Biochemist: The target is an ETC complex I subunit from Burkholderiales: MGKYRIAACPRQLPSGQFAAQVSIASGHGSASTDRVMRFHSEFASHDAAARYAVEQGIDWVRASTRPH

The starting antibody Fv is: VH: QVQLVQSGAEVKKPGSSVKVSCKSSGGSIARYWVSWVRQAPGQGLDWMGGILPDVDIVAYAQKFQGRVTISADIFSNTAYMELNSLTSEDTAVYFCARDRELNLMGVLDVWGQGTTVTVSS VL: QSALTQPPAVSGTPGQRVTISCSGSDSNIGKNDVNWYQQFPGTAPKLLIYSNNKRPSVVPDRFSGSKSGTSASLAISGLQSEDEAEYYCAALDGSLTAIVFGGGTQLTVL

Predicted structure:
């Protein structure tokens, strides 16, 4: 059914490093809600920040949807 | 060895919808991205979207957003792609493919045999 | 237009080395690994190269890949008639939420 959409959205800092950030959306159409998760971790490249953020976002969803 | 077997060819009228199935044997799809890729006659590969089944995370290519629904049933080890509002431009072979690595999308390792969808009046 | 640009066709003779180029941008190849797929007529694509230059065990070592900047290259040495196929490069976009393919290159073995 596809309850979640996930996208890395690293934020470039004045230092030239990238702050890890991920967007997680749930719901459909006008009922959609978004959560942006920001991490303290900084990375030298956009790709490194994006991969870290995606892995953290997947872990968060997995923990939030896991049955007992 | 992991194998993906897709549902059979379909002939559809414009305005209708099609749902293609992709059953995995020899390995679970639960923690792997399963992507859908189409190829119109004489054309290249066109990624439509994918799903990470155990957490129900989906991604859609922008050109298909709103027309495509991708889903999975972990218990039957099967992924599905449904495309609505069909036109003749949707005539293509539709492939499913499972990613090589857990959790991460990008490397389409195992491919289904393809499902031909013909849209004609 | 494809986000990744490949020549539409290349050709070679048996035993020769050919290369197929793939040109992208900072937002895809510049950030992310390149994969290559081989497709014979009427069949599904097959993973040929992943992570820029790695081969699945079933793929002969005469296939090799490389990446530099925003471009990638597939090389086929010792060209054989069975290498006649369509070849696609692919990479993730910068948000890691979509796979983009090149337009494909038809290799003809003369």
């Amino acid at each position: 059914m596809g309850k979640y959409r996930i996208a890395a959205c690293p934020r470039q800092l004045p230092s030239g490093q990238f702050a890890a950030q991920v967007s997680i959306a749930s719901g459909h159409g006008s009922a959609s809600t978004d959560r942006v998760m920001r991490f303290h971790s900084e990375f030298a490249s956009h790709d490194a920040a994006a991969r870290y953020a995606v892995e953290q976002g997947i872990d968060w969803v997995r923990a939030s949807t896991r049955p007992h | 060895q992991v194998q993906l077997v897709q549902s059979g060819a379909e002939v559809k009228k414009p305005g209708s919808s099609v749902k293609v199935s992709c059953k995995s044997s020899g390995g679970s799809i639960a923690r792997y991205w399963v992507s859908w890729v189409r190829q119109a006659p004489g054309q290249g590969l066109d990624w439509m979207g994918g799903i990470l089944p155990d957490v129900d995370i989906v991604a859609y290519a922008q050109k298909f957003q709103g027309r495509v629904t991708i889903s999975a049933d972990i218990f039957s080890n099967t992924a599905y792609m449904e495309l609505n509002s069909l036109t003749s431009e949707d005539t293509a072979v539709y492939f499913c493919a499972r990613d090589r690595e857990l959790n991460l999308m990008g490397v389409l390792d195992v491919w289904g045999q393809g499902t031909t969808v013909t849209v004609s009046s | 237009q494809s986000a990744l640009t490949q020549p539409p066709a290349v050709s070679g003779t048996p035993g020769q080395r050919v290369t197929i180029s793939c040109s992208g941008s900072d937002s895809n190849i510049g950030k992310n690994d390149v994969n290559w797929y081989q497709q014979f007529p009427g069949t599904a694509p097959k993973l040929l190269i992943y992570s820029n230059n790695k081969r699945p065990s079933v793929v002969p070592d005469r296939f090799s890949g490389s990446k530099s900047g925003t471009s990638a290259s597939l090389a086929i040495s010792g060209l054989q008639s069975e290498d006649e196929a369509e070849y696609y490069c692919a990479a993730l976009d910068g948000s890691l939420t979509a796979i983009v393919f090149g337009g494909g290159t038809q290799l003809t073995v003369l």

Structural biologist: Every structure and binding outcome here is computed rather than measured.

Biochemist: The first variant has H:Leu104Gly and L:Lys31Ser, numbered sequentially along the heavy (H:) and light (L:) chains, with target residues unprefixed. The leucine rests against Glu55, the lysine against His46. Which way does binding move?

Structural biologist: Sharply downward in the prediction, so the starting design remains our reference. No reliable complex emerges. Shortening both side chains probably removes useful packing, though their effects can't be separated.

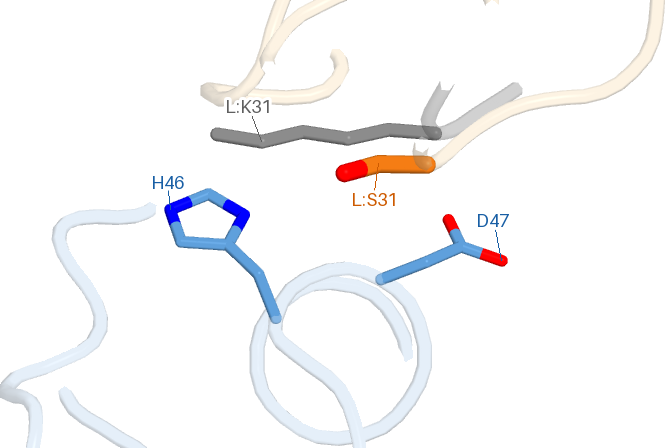
L:Lys31Ser near His46 and Asp47, with the old side chain gray, the new one orange and target residues blue. Here and below, any dashes link polar atoms that lie close in one sampled model; the text counts only contacts that most of the models share.

Biochemist: Take H:Asp54Glu with L:Ser95Tyr. The aspartate forms a salt bridge with Arg62, and the serine shares a backbone hydrogen bond with Ala8. Gain, loss or wash?

Structural biologist: A large predicted loss, with the binding geometry uncertain. Glutamate keeps the charge, so its extra length or the tyrosine's bulk may be responsible.

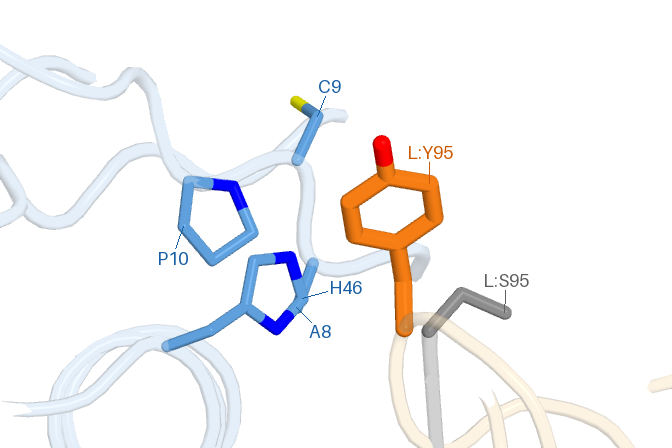
L:Ser95Tyr beside Ala8, Cys9, Pro10 and His46.

Biochemist: H:Leu52Ile and H:Val55Ile alter a leucine touching Ile58 and a valine touching Val61 and Arg62. Is this a worse binder than the reference?

Structural biologist: Yes, it is predicted to bind worse, and its placement is unresolved. Both mutations preserve hydrophobicity, so shape may matter at one site or the other.

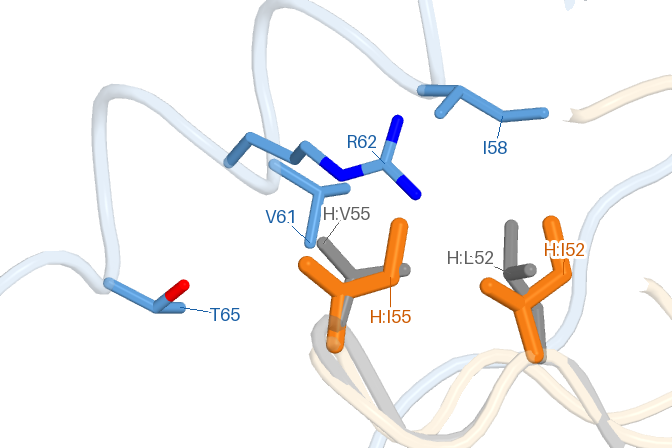
H:Val55Ile and H:Leu52Ile with Ile58, Val61, Arg62 and Thr65.

Biochemist: Next come H:Asn103Thr, L:Gly94Tyr and L:Leu96Pro. The asparagine contacts Ile58 and hydrogen-bonds to Arg62, the glycine grazes His46 and Ala50, and the leucine lies against Ala50, Arg51 and Val54. Bad news?

Structural biologist: Yes, predicted binding suffers badly, leaving no dependable structure. Threonine may not reach Arg62, while replacing glycine or adding proline could distort CDR-L3.

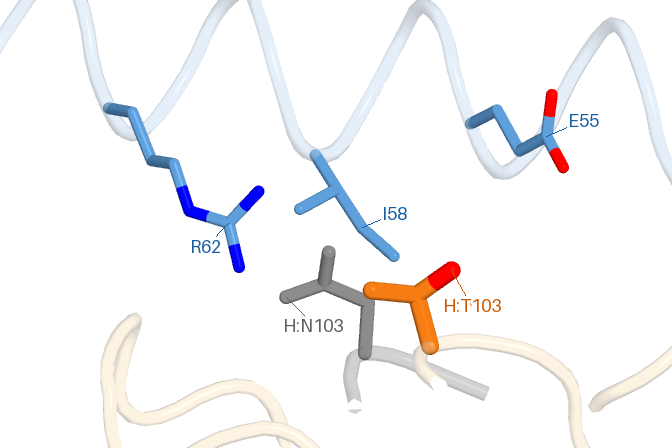
H:Asn103Thr near Glu55, Ile58 and Arg62.

Biochemist: H:Asp56 touches Gly2 and Lys3 and pairs its backbone with Lys3 and Tyr4, while H:Leu104 meets Glu55. Where do H:Asp56Asn and H:Leu104Glu take binding?

Structural biologist: Far downward, by prediction. The new contacts are unclear, but a glutamate beside Glu55 could be repelled.

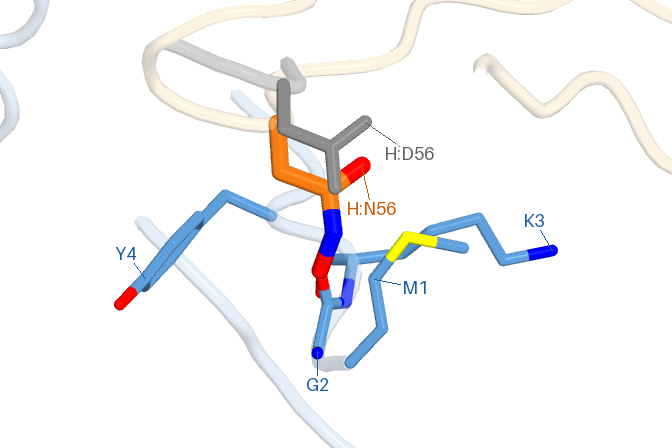
H:Asp56Asn alongside Met1, Gly2, Lys3 and Tyr4.

Biochemist: H:Val55Gln, H:Leu104Tyr and L:Leu96Asp replace residues lying along the target helix, from Ala50 to Arg62. A gain, a loss or neither?

Structural biologist: A heavy computed loss, without a convincing bound arrangement. Polar groups are costly to bury, which may make them poor substitutes for these aliphatic side chains.

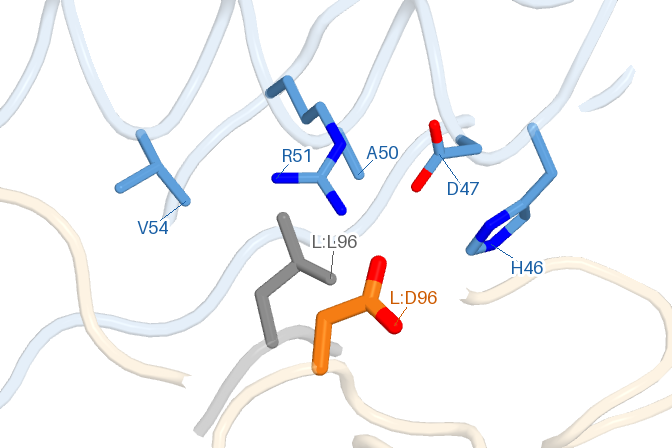
L:Leu96Asp overlaid on the reference pose, near Ala50, Arg51 and Val54.

Biochemist: H:Val55Ile now comes with H:Asn103Gly. Both original residues contact Arg62, with the valine also on Val61 and the asparagine on Ile58. Does it bind worse?

Structural biologist: Yes, far worse in the prediction, which settles on no clear pose. Glycine cannot supply asparagine's side-chain hydrogen bond and may loosen CDR-H3.

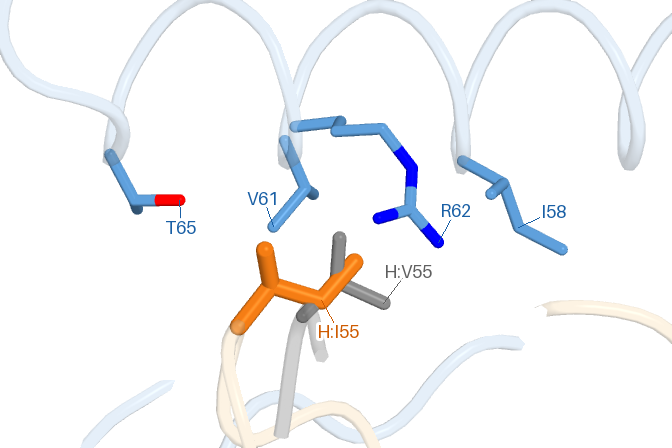
H:Val55Ile among Ile58, Val61, Arg62 and Thr65.

Biochemist: H:Asp54Ser and H:Asn103Gly change Arg62's salt-bridge partner and its hydrogen-bond partner. Is that bad for binding?

Structural biologist: Yes, expected binding drops steeply, and no trustworthy complex forms. Losing both polar interactions with Arg62 is a plausible cause.

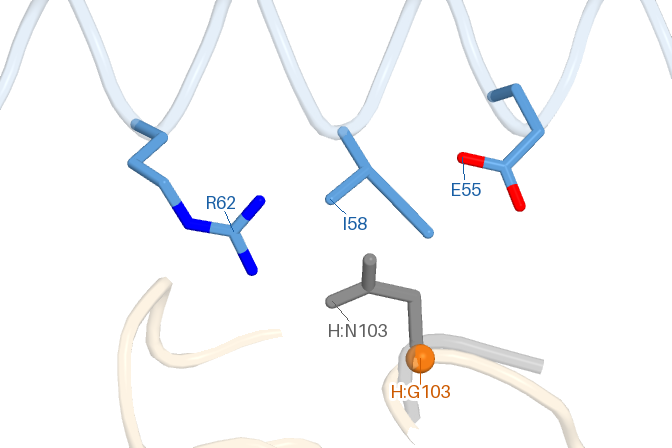
H:Asn103Gly overlaid on the reference pose, with Glu55, Ile58 and Arg62.

Biochemist: And H:Asp54Ser with L:Ser95Gly, at the Arg62 salt bridge and the Ala8 backbone bond? Up or down?

Structural biologist: Predicted binding deteriorates greatly, with the docking left uncertain. Serine lacks the charge to pair with Arg62, and glycine might make the light-chain loop too flexible.

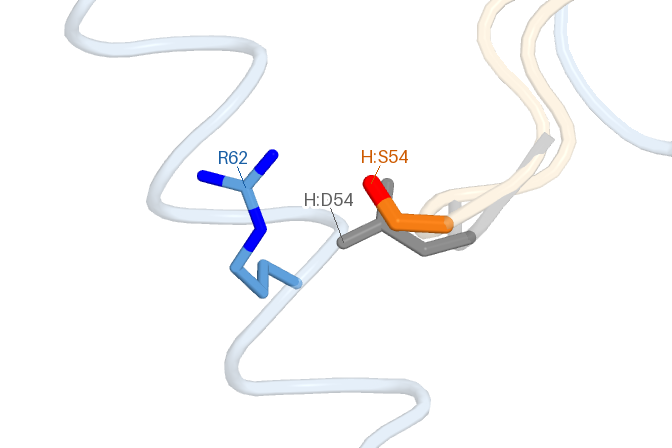
H:Asp54Ser overlaid on the reference pose, beside Arg62.

Biochemist: Quick check on H:Asp54Gln, H:Leu104Arg and L:Lys31Tyr, where the old residues meet Arg62, Glu55 and His46 respectively: gain, loss or wash?

Structural biologist: A predicted loss. Glutamine gives up the salt bridge, which may contribute, and the structure is too uncertain to say whether the new arginine finds Glu55.

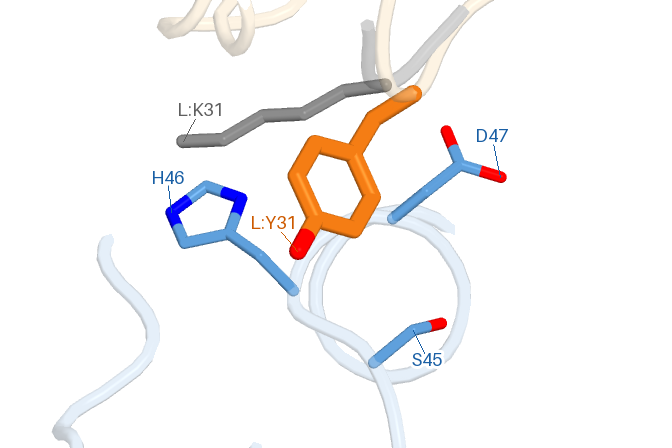
L:Lys31Tyr overlaid on the reference pose, near Ser45, His46 and Asp47.

Biochemist: Consider H:Ile57Val, L:Ser95Glu and L:Leu96Phe. The isoleucine touches Tyr4, Ile6, Ile58 and Val61, the serine bonds to Ala8, and the leucine covers Ala50, Arg51 and Val54. A worse binder?

Structural biologist: No, it is predicted to bind about the same, so the reference stands. Valine keeps only Tyr4 and Ile6, glutamate retains the backbone bond, phenylalanine adds Ala8, and H:Leu104 picks up Val54. Packing gains and losses may cancel.

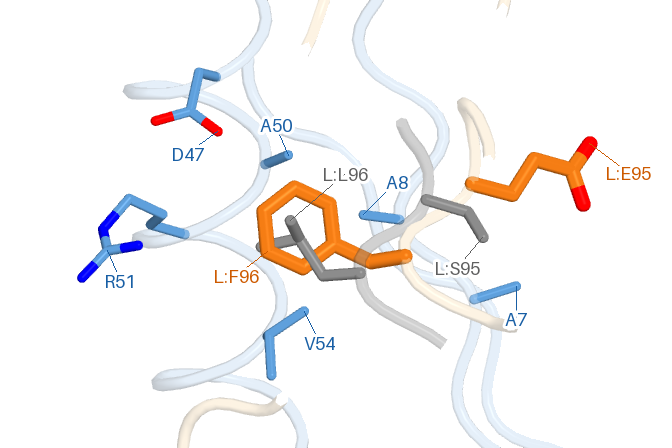
L:Leu96Phe and L:Ser95Glu with Ala7, Ala8, Ala50, Arg51 and Val54.

Biochemist: What about H:Val58Thr and L:Gly94Ser? The valine contacts Gly2 and Arg5 and pairs its backbone with Tyr4; the glycine skims His46 and Ala50. Bad news?

Structural biologist: No, good news: predicted binding rises, and this becomes the reference. Threonine keeps Gly2 and Tyr4 but drops Arg5, and serine brushes Ala8 and His46. H:Leu104 gains Val54, while H:Ile57 loses Val61. A hydroxyl may suit the polar strand edge, but the contacts don't clearly explain the gain.

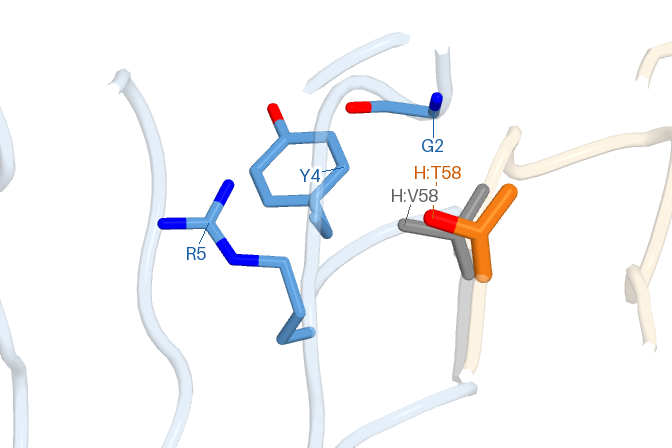
H:Val58Thr beside Gly2, Tyr4 and Arg5.

Biochemist: Now H:Arg31Glu, H:Ile57Ala and H:Thr58Tyr. The arginine touches the like-charged Arg62 and lies near Arg66, the isoleucine sits on Tyr4 and Ile6, and the threonine meets Gly2 and Tyr4. Which direction?

Structural biologist: Steeply downward in the prediction, with no credible pose. Any relief of charge repulsion is perhaps outweighed by disturbed packing along the target strand.

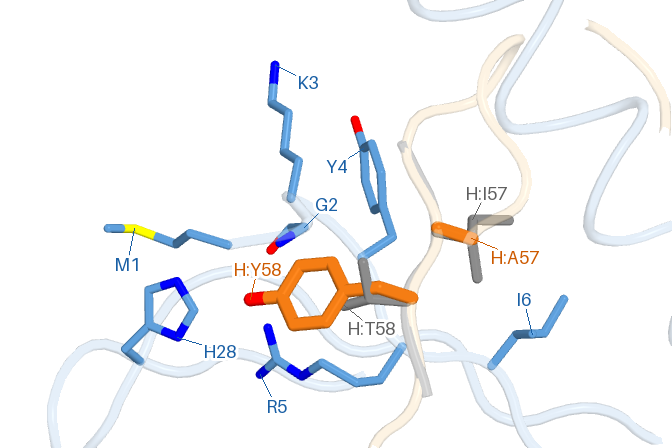
H:Thr58Tyr and H:Ile57Ala overlaid on the reference pose, with Met1 through Ile6 and His28.

Biochemist: H:Leu52Asn and L:Leu96Ala replace one leucine on Ile58 and another now on Ala8, Ala50 and Arg51. Gain, loss or wash?

Structural biologist: A large modelled loss, and the interface is unresolved. Both mutations remove hydrophobic surface that probably helps hold the helix.

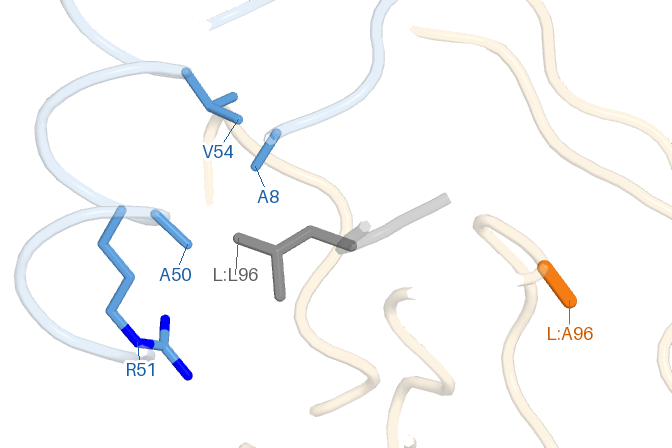
L:Leu96Ala overlaid on the reference pose, with Ala8, Ala50, Arg51 and Val54.

Biochemist: H:Arg31Tyr, H:Asp56Ser and H:Ile57Tyr affect the Arg62 contact, the pairing with Lys3 and Tyr4, and the packing against Tyr4 and Ile6. Is binding weaker than the reference's?

Structural biologist: Yes, it is expected to be far weaker, with no secure placement. Tyrosine might crowd the strand, or serine might support the pairing less well.

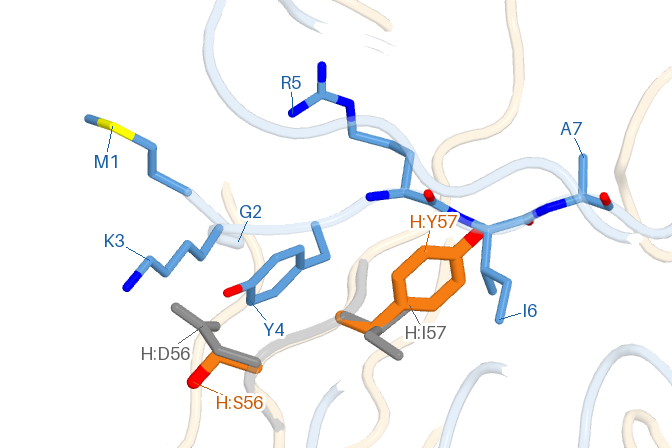
H:Ile57Tyr and H:Asp56Ser overlaid on the reference pose, along Met1 through Ala7.

Biochemist: Take H:Val55Ile, L:Asp93Glu and L:Leu96Phe. The valine touches Val61 and Arg62, the aspartate has no consistent target contact, and the leucine meets Ala8, Ala50 and Arg51. Does binding suffer?

Structural biologist: No, computed binding improves, and all three mutations enter the reference. Isoleucine adds Ile58, phenylalanine keeps the leucine's partners, and glutamate still has none. L:Lys31 gains a backbone hydrogen bond with Asp47. Fuller packing against the helix may help, though no single mutation can take the credit.

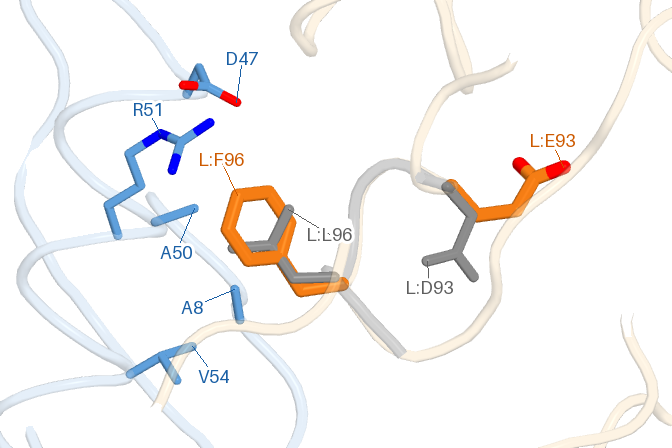
L:Leu96Phe and L:Asp93Glu with Ala8, Asp47, Ala50, Arg51 and Val54.

Biochemist: Next, H:Trp33Tyr and L:Asp33Ala. The tryptophan just grazes Ile6. The aspartate has a salt bridge with Arg51 and a backbone hydrogen bond to Asp47, whose negative charge is close by. Up or down?

Structural biologist: Upward: predicted binding improves, making this the reference. Tyrosine still grazes Ile6, alanine only brushes Asp47, and H:Ile57 loses a contact with Arg5. Relieving repulsion from Asp47 may outweigh the lost salt bridge, although the tyrosine could also contribute.

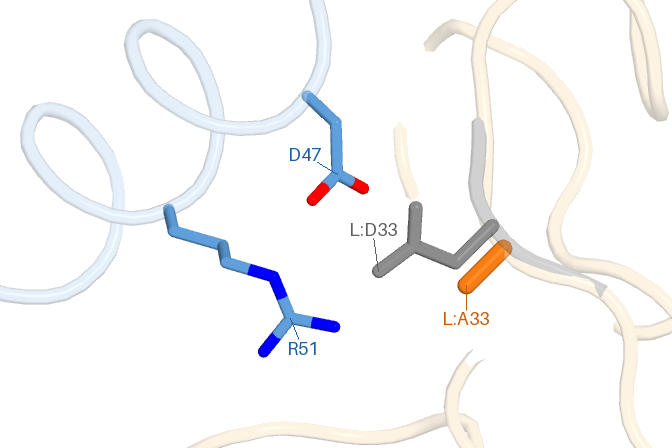
L:Asp33Ala near Asp47 and Arg51.

Biochemist: How about H:Tyr33Ile, H:Asp56Asn and H:Leu104Gln? The tyrosine skims Ile6, the aspartate holds Gly2 through Tyr4, and the leucine now lies against Arg51, Val54 and Glu55. Gain, loss or wash?

Structural biologist: A large predicted loss. Isoleucine makes no stable contact, asparagine keeps the backbone pairing but loses the other Lys3 interactions, and glutamine hardly reaches Arg51. H:Asn103 lets go of Glu55 and Ile58. New contacts from H:Leu102 to Ile58, H:Met105 to Arg51 and L:Asn32 to His46 apparently don't compensate. CDR-H3 may shift without its leucine anchor.

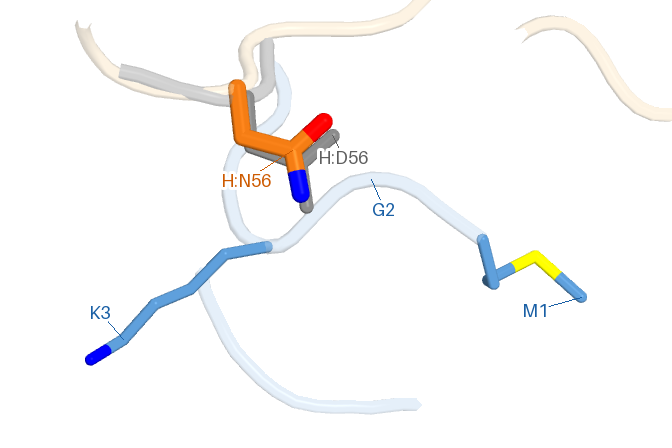
H:Asp56Asn beside Met1, Gly2 and Lys3.

Biochemist: Which design comes out best overall?

Structural biologist: The one carrying H:Trp33Tyr, H:Val55Ile, H:Val58Thr, L:Asp33Ala, L:Asp93Glu, L:Gly94Ser and L:Leu96Phe. It has a confidently modelled interface and is predicted to bind far better than the start. Its sequence is: VH: QVQLVQSGAEVKKPGSSVKVSCKSSGGSIARYYVSWVRQAPGQGLDWMGGILPDIDITAYAQKFQGRVTISADIFSNTAYMELNSLTSEDTAVYFCARDRELNLMGVLDVWGQGTTVTVSS VL: QSALTQPPAVSGTPGQRVTISCSGSDSNIGKNAVNWYQQFPGTAPKLLIYSNNKRPSVVPDRFSGSKSGTSASLAISGLQSEDEAEYYCAALESSFTAIVFGGGTQLTVL

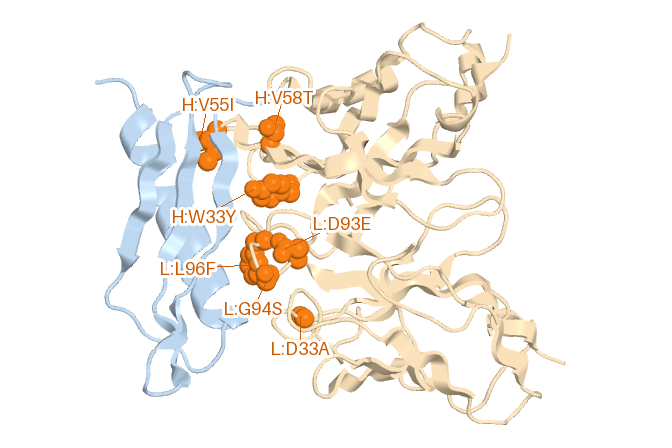
The whole final complex, with the target pale blue, the binder pale orange and side chains that differ from the start as orange spheres.

Biochemist: So what does this target want from a binder?

Structural biologist: The predictions favor backbone pairing with its N-terminal strand and hydrophobic packing along its helix. H:Asp56 and H:Thr58 pair with the Lys3 and Tyr4 stretch, and L:Ser95 with Ala8. H:Ile57 supplies a branched aliphatic side chain for Tyr4 and Ile6. On the helix, H:Leu52, H:Ile55, H:Leu104 and L:Phe96 provide substantial nonpolar side chains, while Arg62 takes a short acidic partner in H:Asp54 and an amide in H:Asn103. A small neutral residue at L:33 may suit the neighborhood of Asp47.

They argue against shrinking those hydrophobic anchors, making them polar or removing Arg62's partners. Every variant altering H:Leu52, H:Asp54, H:Asp56, H:Asn103 or H:Leu104 is predicted to bind worse. Because the mutations always come in combination, these preferences for individual positions remain inferences.